Scientist: The target is EthD, the ethyl tert-butyl ether degradation protein from Sphingobacterium: MIKVSIFYRNGPGKTFDWDYYLPKHIALVKKVYGKALKGVTIDKGLSGRSSAEGPIFLAICHLYFDSVAAYQDPLKENGKKFAEDFPKYTNITPEVQISEVIQ

The starting design is a 91-residue minibinder: SPEELREFFGGELTKEILKIFIKFSDFLKEVEEKGEDLTIQELIEKFLKRYYPNMKPKSRKEVKKLLPYFQWYWFVFGDPKEDLKEILSEQ

Where do they meet?

Colleague: All the structures and binding effects here are computed, and none is measured. The site combines a helical stretch of the target, roughly Leu75 to Phe86, with loops around Lys14 and Asn91 to Thr93. The binder's fourth helix lies across it, presenting Tyr69, Gln71, Trp72, Phe75 and Phe77. Its first helix contributes Glu4 and Phe8, while its Asp37, Thr39 and Ile40 meet the target's loops. Each candidate is made from the best design so far, the incumbent, and compared with it.

Scientist: What happens with phenylalanine 8 to leucine?

Colleague: The ring rests on target Gly79 and Lys80. Computed binding is about the same, so the starting design stays. Leucine keeps only the Lys80 contact, while binder Phe77 picks up target Lys76. A smaller hydrophobic side chain seems adequate.

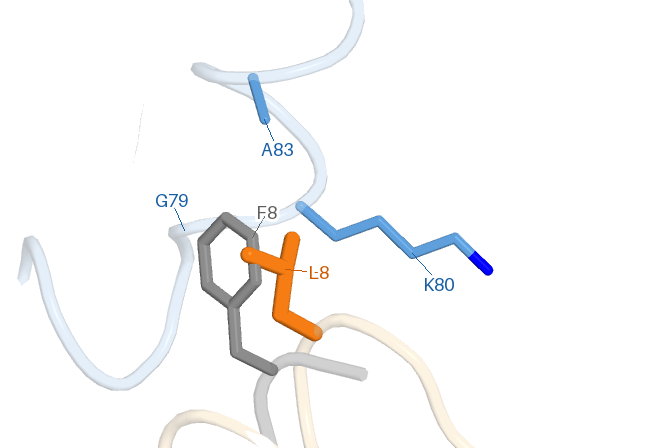
Phenylalanine 8 to leucine, with the old side chain gray, the new one orange, and target Gly79, Lys80 and Ala83 blue. These views use one predicted model apiece and draw its polar contacts as dashes; the text goes by what most predictions agree on, which may be fewer bonds.

Scientist: And tryptophan 72 to glutamate?

Colleague: Trp72 spreads over target Leu75, Gly79, Phe82, Ala83 and Phe86. The swap is expected to reduce affinity greatly, and no reliable bound arrangement emerges. A short, charged side chain is probably a poor cover for that broad nonpolar patch.

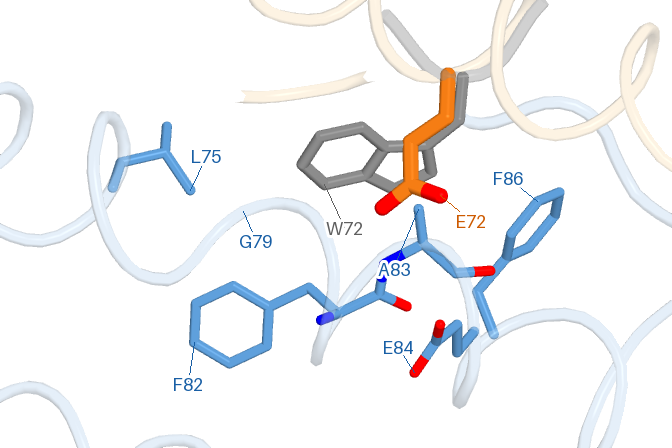
Tryptophan 72 to glutamate, laid onto the earlier design's pose, near target Leu75, Phe82 and Phe86.

Scientist: What about tyrosine 69 to glutamate?

Colleague: Tyr69 lies against target Ala83 and Glu84. The predicted effect is neutral. Glutamate keeps the Ala83 contact, and both it and binder Glu12 form salt bridges with target Lys80. However, it sits near the like-charged Glu84, and binder Glu4 loses target Lys76. These changes may cancel.

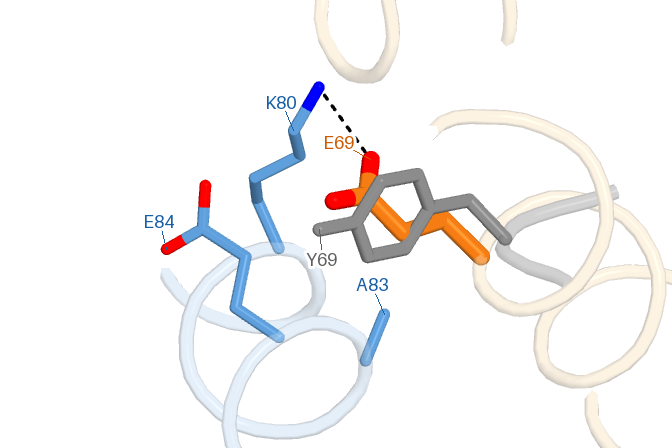
Tyrosine 69 to glutamate, with target Lys80, Ala83 and Glu84.

Scientist: How does isoleucine 40 to lysine fare?

Colleague: Ile40, in the third helix, nestles against target Phe86, Asn91 and Ile92, and shares a backbone hydrogen bond with Asn91. This is a large predicted loss, with the binder's placement left uncertain. Burying a charge in place of a branched hydrocarbon is the likely cost.

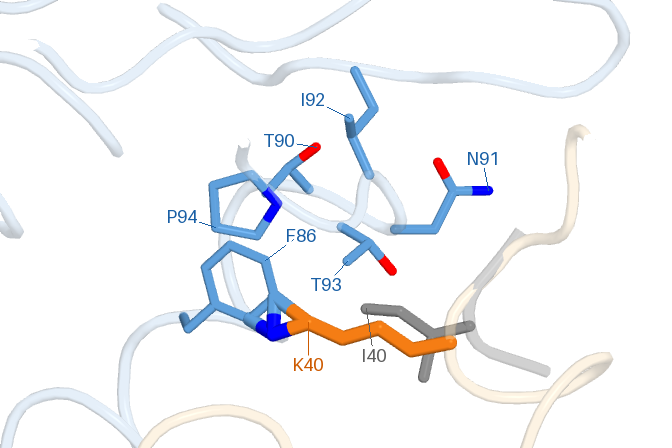
Isoleucine 40 to lysine, with target Phe86, Asn91 and Ile92.

Scientist: And phenylalanine 8 to glutamate?

Colleague: That removes the ring from target Gly79 and Lys80. Computed binding goes down sharply, and the complex has no dependable geometry. This version of the interface may rely on nonpolar contact there, despite the nearby positive charge.

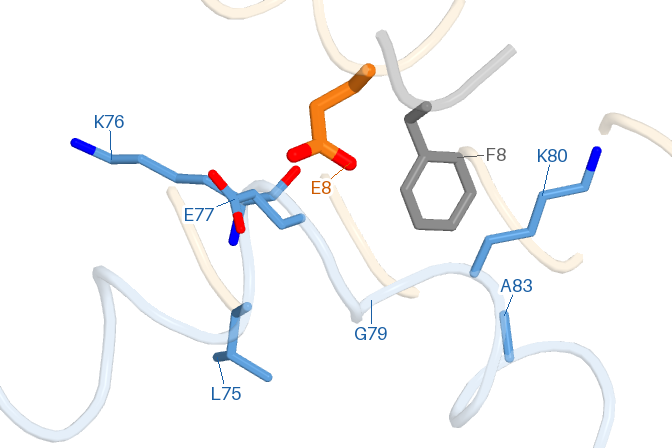
Phenylalanine 8 to glutamate, with target Lys76, Gly79 and Lys80.

Scientist: What about aspartate 37 to glutamate together with tyrosine 69 to arginine?

Colleague: Asp37, in a binder loop, forms a salt bridge with target Lys14, and Tyr69 touches target Ala83 and Glu84. The pair is strongly disfavored by the calculation. There is no trustworthy structure to explain why, and neither swap can be blamed alone.

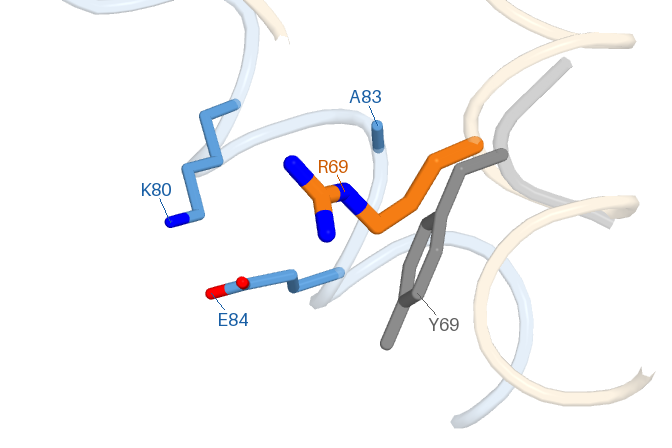
Tyrosine 69 to arginine, with target Lys80, Ala83 and Glu84.

Scientist: What does phenylalanine 77 to methionine do?

Colleague: Phe77 contacts target Leu75. The swap brings a large predicted gain, and this candidate replaces the starting design as incumbent. Methionine touches both Leu75 and Lys76 on the target. Its flexible chain probably follows that surface better than a rigid ring.

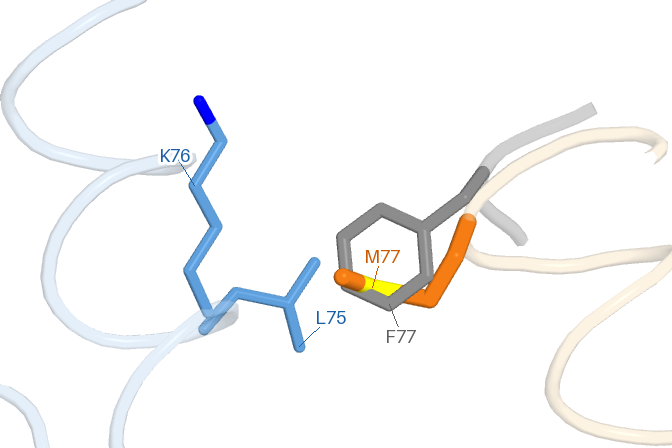
Phenylalanine 77 to methionine, with target Leu75 and Lys76.

Scientist: And lysine 29 to arginine with valine 76 to phenylalanine?

Colleague: Binder Lys29, in the second helix, has no lasting target contact. Val76, in the fourth, only grazes target Tyr71, Leu75, Pro94 and Val96. The pair is expected to enhance affinity, and both swaps join the incumbent.

Arg29 still has no steady partner, but Phe76 reaches target Ile6 and Val96 in the strands, plus Phe86 and Pro94. Binder Thr39, Leu43 and Phe75 gain contacts with target Lys14, Thr93 and Pro94, respectively. Binder Gln71 loses its hydrogen bond to target Thr93, and binder Phe8 loses a contact with target Ala83. Fuller hydrophobic packing is a plausible reason, though this candidate cannot separate the swaps.

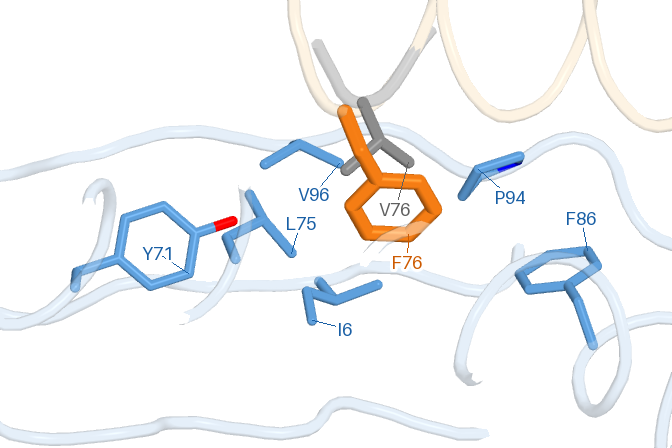
Valine 76 to phenylalanine, with target Ile6, Phe86, Pro94 and Val96.

Scientist: How about glutamine 71 to isoleucine?

Colleague: Gln71 now only brushes target Thr93. Computed binding goes up, and Ile71 is carried forward. It settles against target Phe86, which binder Phe76 gives up. Binder Phe8 regains target Ala83, while binder Leu43 leaves Thr93. The benefit probably comes from replacing an underused polar group with hydrocarbon beside an aromatic ring.

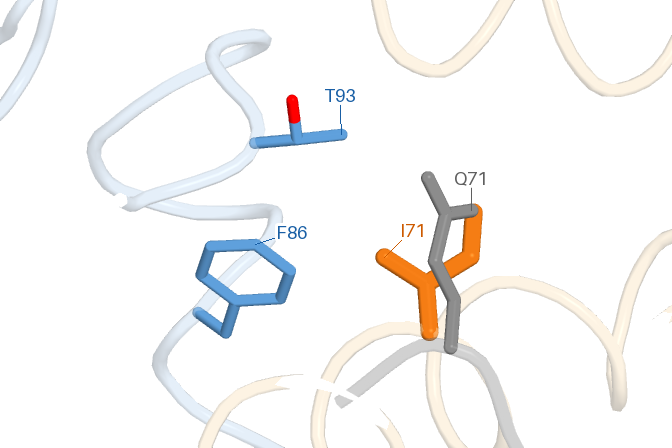
Glutamine 71 to isoleucine, with target Phe86 and Thr93.

Scientist: What about phenylalanine 8 to tryptophan plus threonine 39 to tyrosine?

Colleague: Phe8 covers target Gly79, Lys80 and Ala83, and Thr39, in a loop, touches target Lys14 and Asn91. The predicted effect is strongly negative. Trp8 keeps those contacts and adds a backbone hydrogen bond with Lys80, while Tyr39 trades Lys14 for target Gly13. Elsewhere, binder Glu4 loses its salt bridge, and binder Ile71 and Trp72 part from target Phe86 and Leu75, respectively. The bulkier pair may shift the binder's seating.

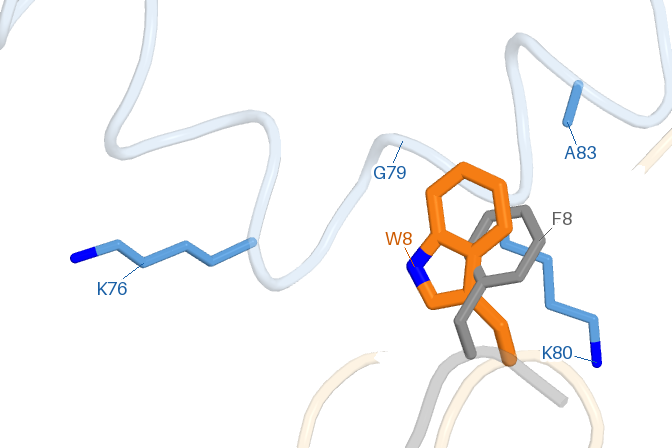
Phenylalanine 8 to tryptophan, with target Gly79, Lys80 and Ala83.

Scientist: And glutamate 4 to tryptophan?

Colleague: Glu4 lies along target Lys76 and forms a salt bridge with it. Computed binding hardly moves, so the incumbent stands. Tryptophan touches Lys76 without the charge pairing, while binder Trp72 loses target Leu75 and binder Met77 loses target Lys76. The salt bridge appears dispensable.

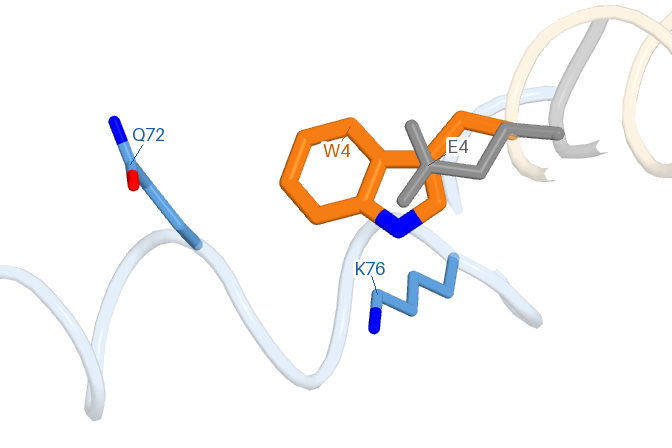
Glutamate 4 to tryptophan, with target Gln72 and Lys76.

Scientist: What comes of proline 68 to tyrosine?

Colleague: Pro68, in the fourth helix, makes only glancing contact with target Phe86. The calculation has no clear preference, and proline stays. Tyrosine lies against target Phe86 and Pro87 and hydrogen-bonds to the backbone of target Thr90, while binder Thr39 gains target Gly13. Binder Ile71 loses Phe86, however, so the new contacts may merely replace an existing one.

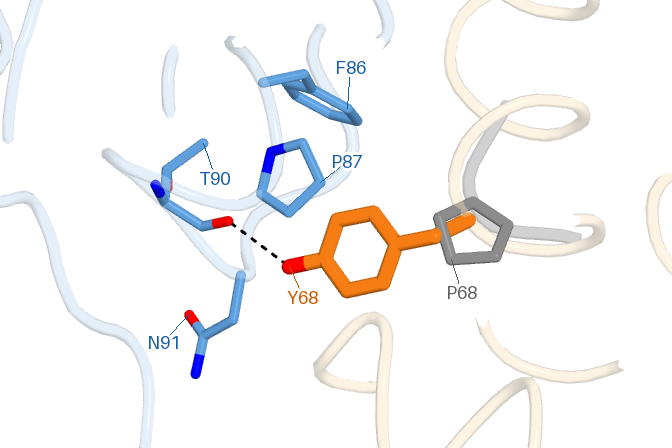
Proline 68 to tyrosine, with target Phe86, Pro87 and Thr90.

Scientist: What about changing phenylalanine 76 to valine, the original residue?

Colleague: The ring currently touches target Ile6, Pro94 and Val96. Predicted affinity is essentially unchanged, and the incumbent keeps Phe76. Valine only skims the surface, and binder Ile71 loses target Phe86. The contacts don't explain this tolerance, which cautions against crediting the earlier paired gain to Phe76 alone.

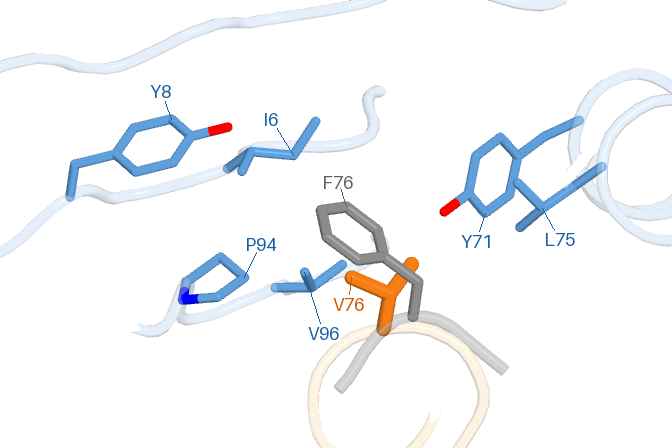
Phenylalanine 76 to valine, with target Ile6, Pro94 and Val96.

Scientist: And phenylalanine 8 to tryptophan by itself?

Colleague: Phe8 again starts on target Gly79, Lys80 and Ala83. This is a predicted loss. Tryptophan keeps those contacts and adds the backbone hydrogen bond with Lys80, but binder Glu4 leaves target Lys76 and binder Ile71 leaves target Phe86. The larger ring probably disturbs the surrounding fit. The loss is greater with Tyr39 present, suggesting that swap adds its own cost.

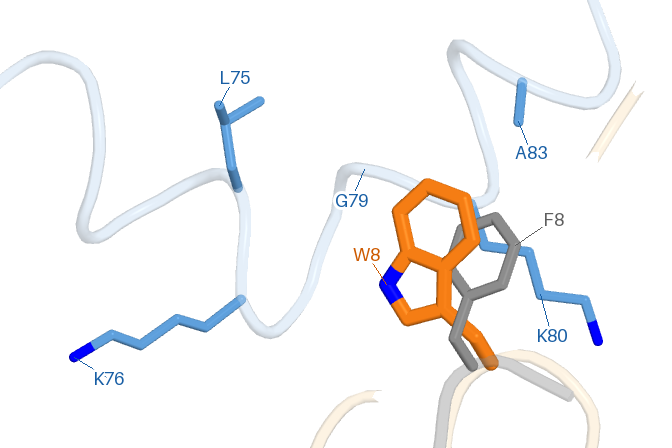
Phenylalanine 8 to tryptophan, with target Lys76, Gly79, Lys80 and Ala83.

Scientist: How does glutamate 4 to aspartate compare?

Colleague: Glu4 pairs with target Lys76. Computed binding holds level. Aspartate preserves both the packing and the salt bridge, so the shorter acid apparently reaches far enough.

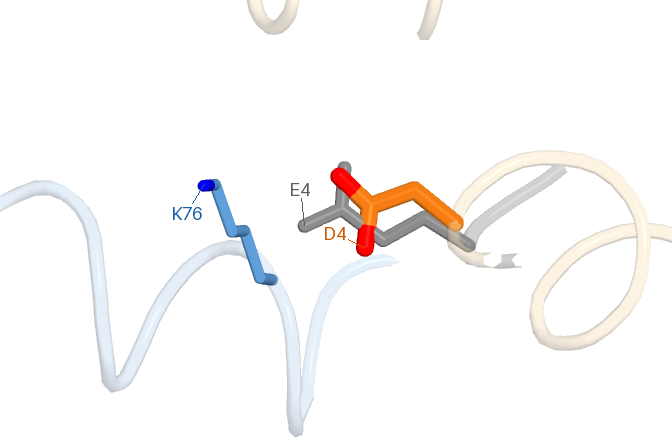
Glutamate 4 to aspartate, with target Lys76.

Scientist: And glutamate 4 to glutamine?

Colleague: That removes the charge facing target Lys76. The predicted effect is again neutral, and Glu4 remains. Glutamine rests on the lysine without a salt bridge. As with tryptophan, the charge seems to add little, perhaps because water competes for such pairs.

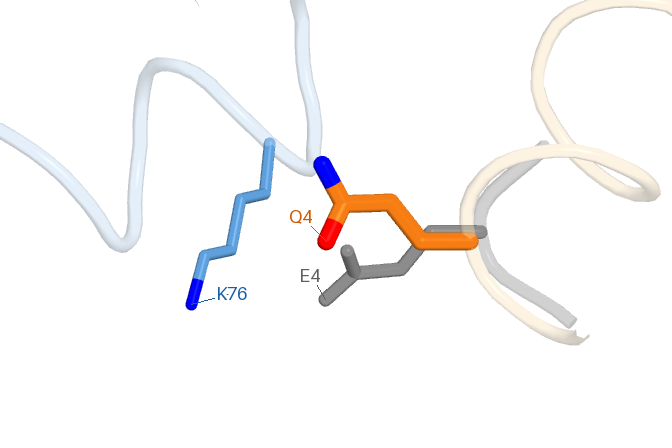
Glutamate 4 to glutamine, with target Lys76.

Scientist: What does phenylalanine 8 to glutamate do in the present incumbent?

Colleague: The ring sits on target Gly79, Lys80 and Ala83. This time computed binding is about the same, and Phe8 is retained. Glutamate touches Gly79 and Lys80 and hydrogen-bonds to the latter's backbone, while binder Pro68 gains target Pro87. The same swap is a large predicted loss in the starting design, so the intervening changes may have made the interface less dependent on this ring.

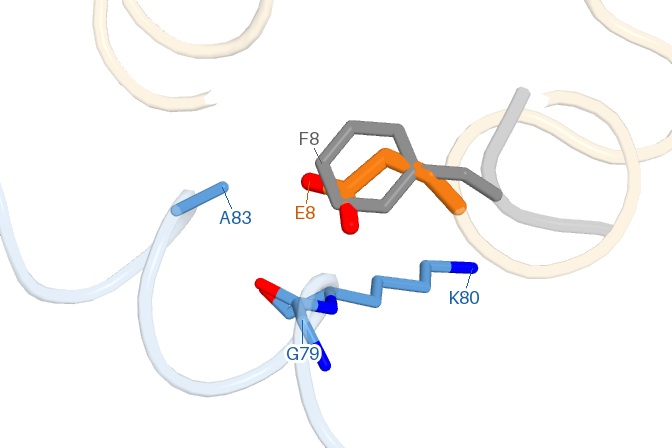
Phenylalanine 8 to glutamate, with target Gly79, Lys80 and Ala83.

Scientist: What about phenylalanine 75 to asparagine?

Colleague: Phe75 leans on target Thr93 and Pro94. The swap is neither favored nor disfavored by the calculation. Asparagine only lightly meets those residues and target Val96. Binder Thr39 gains target Gly13, and binder Ile71 loses target Phe86. The ring's contacts seem to contribute little overall.

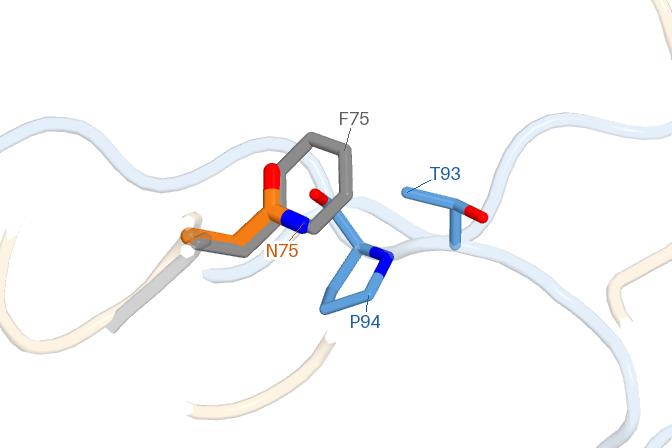
Phenylalanine 75 to asparagine, with target Thr93 and Pro94.

Scientist: And phenylalanine 75 to tyrosine?

Colleague: The original ring has the same partners, target Thr93 and Pro94. No appreciable change in affinity is expected, and the incumbent stays. Tyrosine keeps both contacts, and its hydroxyl apparently adds nothing useful.

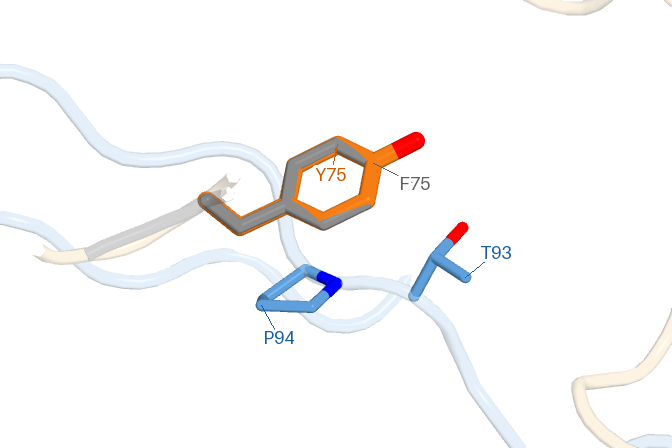
Phenylalanine 75 to tyrosine, with target Thr93 and Pro94.

Scientist: Which design comes out best overall?

Colleague: The one combining phenylalanine 77 to methionine, lysine 29 to arginine, valine 76 to phenylalanine and glutamine 71 to isoleucine. It shows a large predicted gain over the start, with a confidently modelled interface. Its sequence is: SPEELREFFGGELTKEILKIFIKFSDFLREVEEKGEDLTIQELIEKFLKRYYPNMKPKSRKEVKKLLPYFIWYWFFMGDPKEDLKEILSEQ

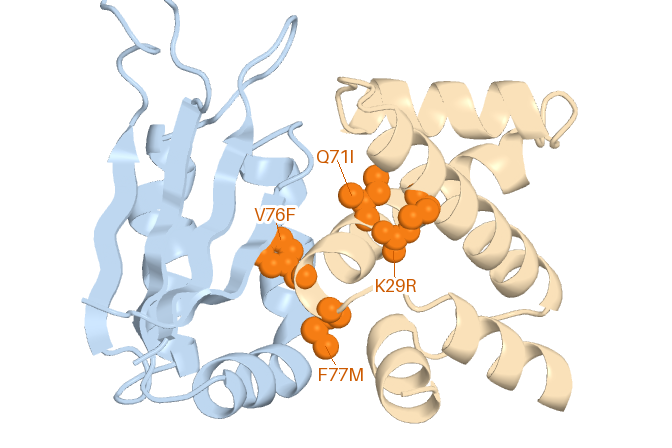
The whole final complex, with the target pale blue, the binder pale orange, and side chains that differ from the start as orange spheres.

Scientist: So what does this target want from a binder?

Colleague: The predictions favor a well-fitted hydrophobic center. Binder Trp72 covers the target's helical patch from Leu75 to Phe86, and binder Ile40 sits between target Phe86 and the Asn91 loop. Around them, the calculation prefers flexible methionine at 77 against target Leu75 and Lys76, and branched, nonpolar isoleucine at 71 against target Phe86. Phenylalanine at 76 reaches the target's strands, although valine does about as well in the final setting.

Binder positions 4, 68 and 75 tolerate the alternatives tried, and extra contacts need not raise computed binding. Position 8 depends on context: phenylalanine serves throughout, whereas glutamate is tolerated only in the improved design. The predictions argue against charged replacements at 40 or 72, against tryptophan at 8, especially with tyrosine at 39, and against combining glutamate at 37 with arginine at 69.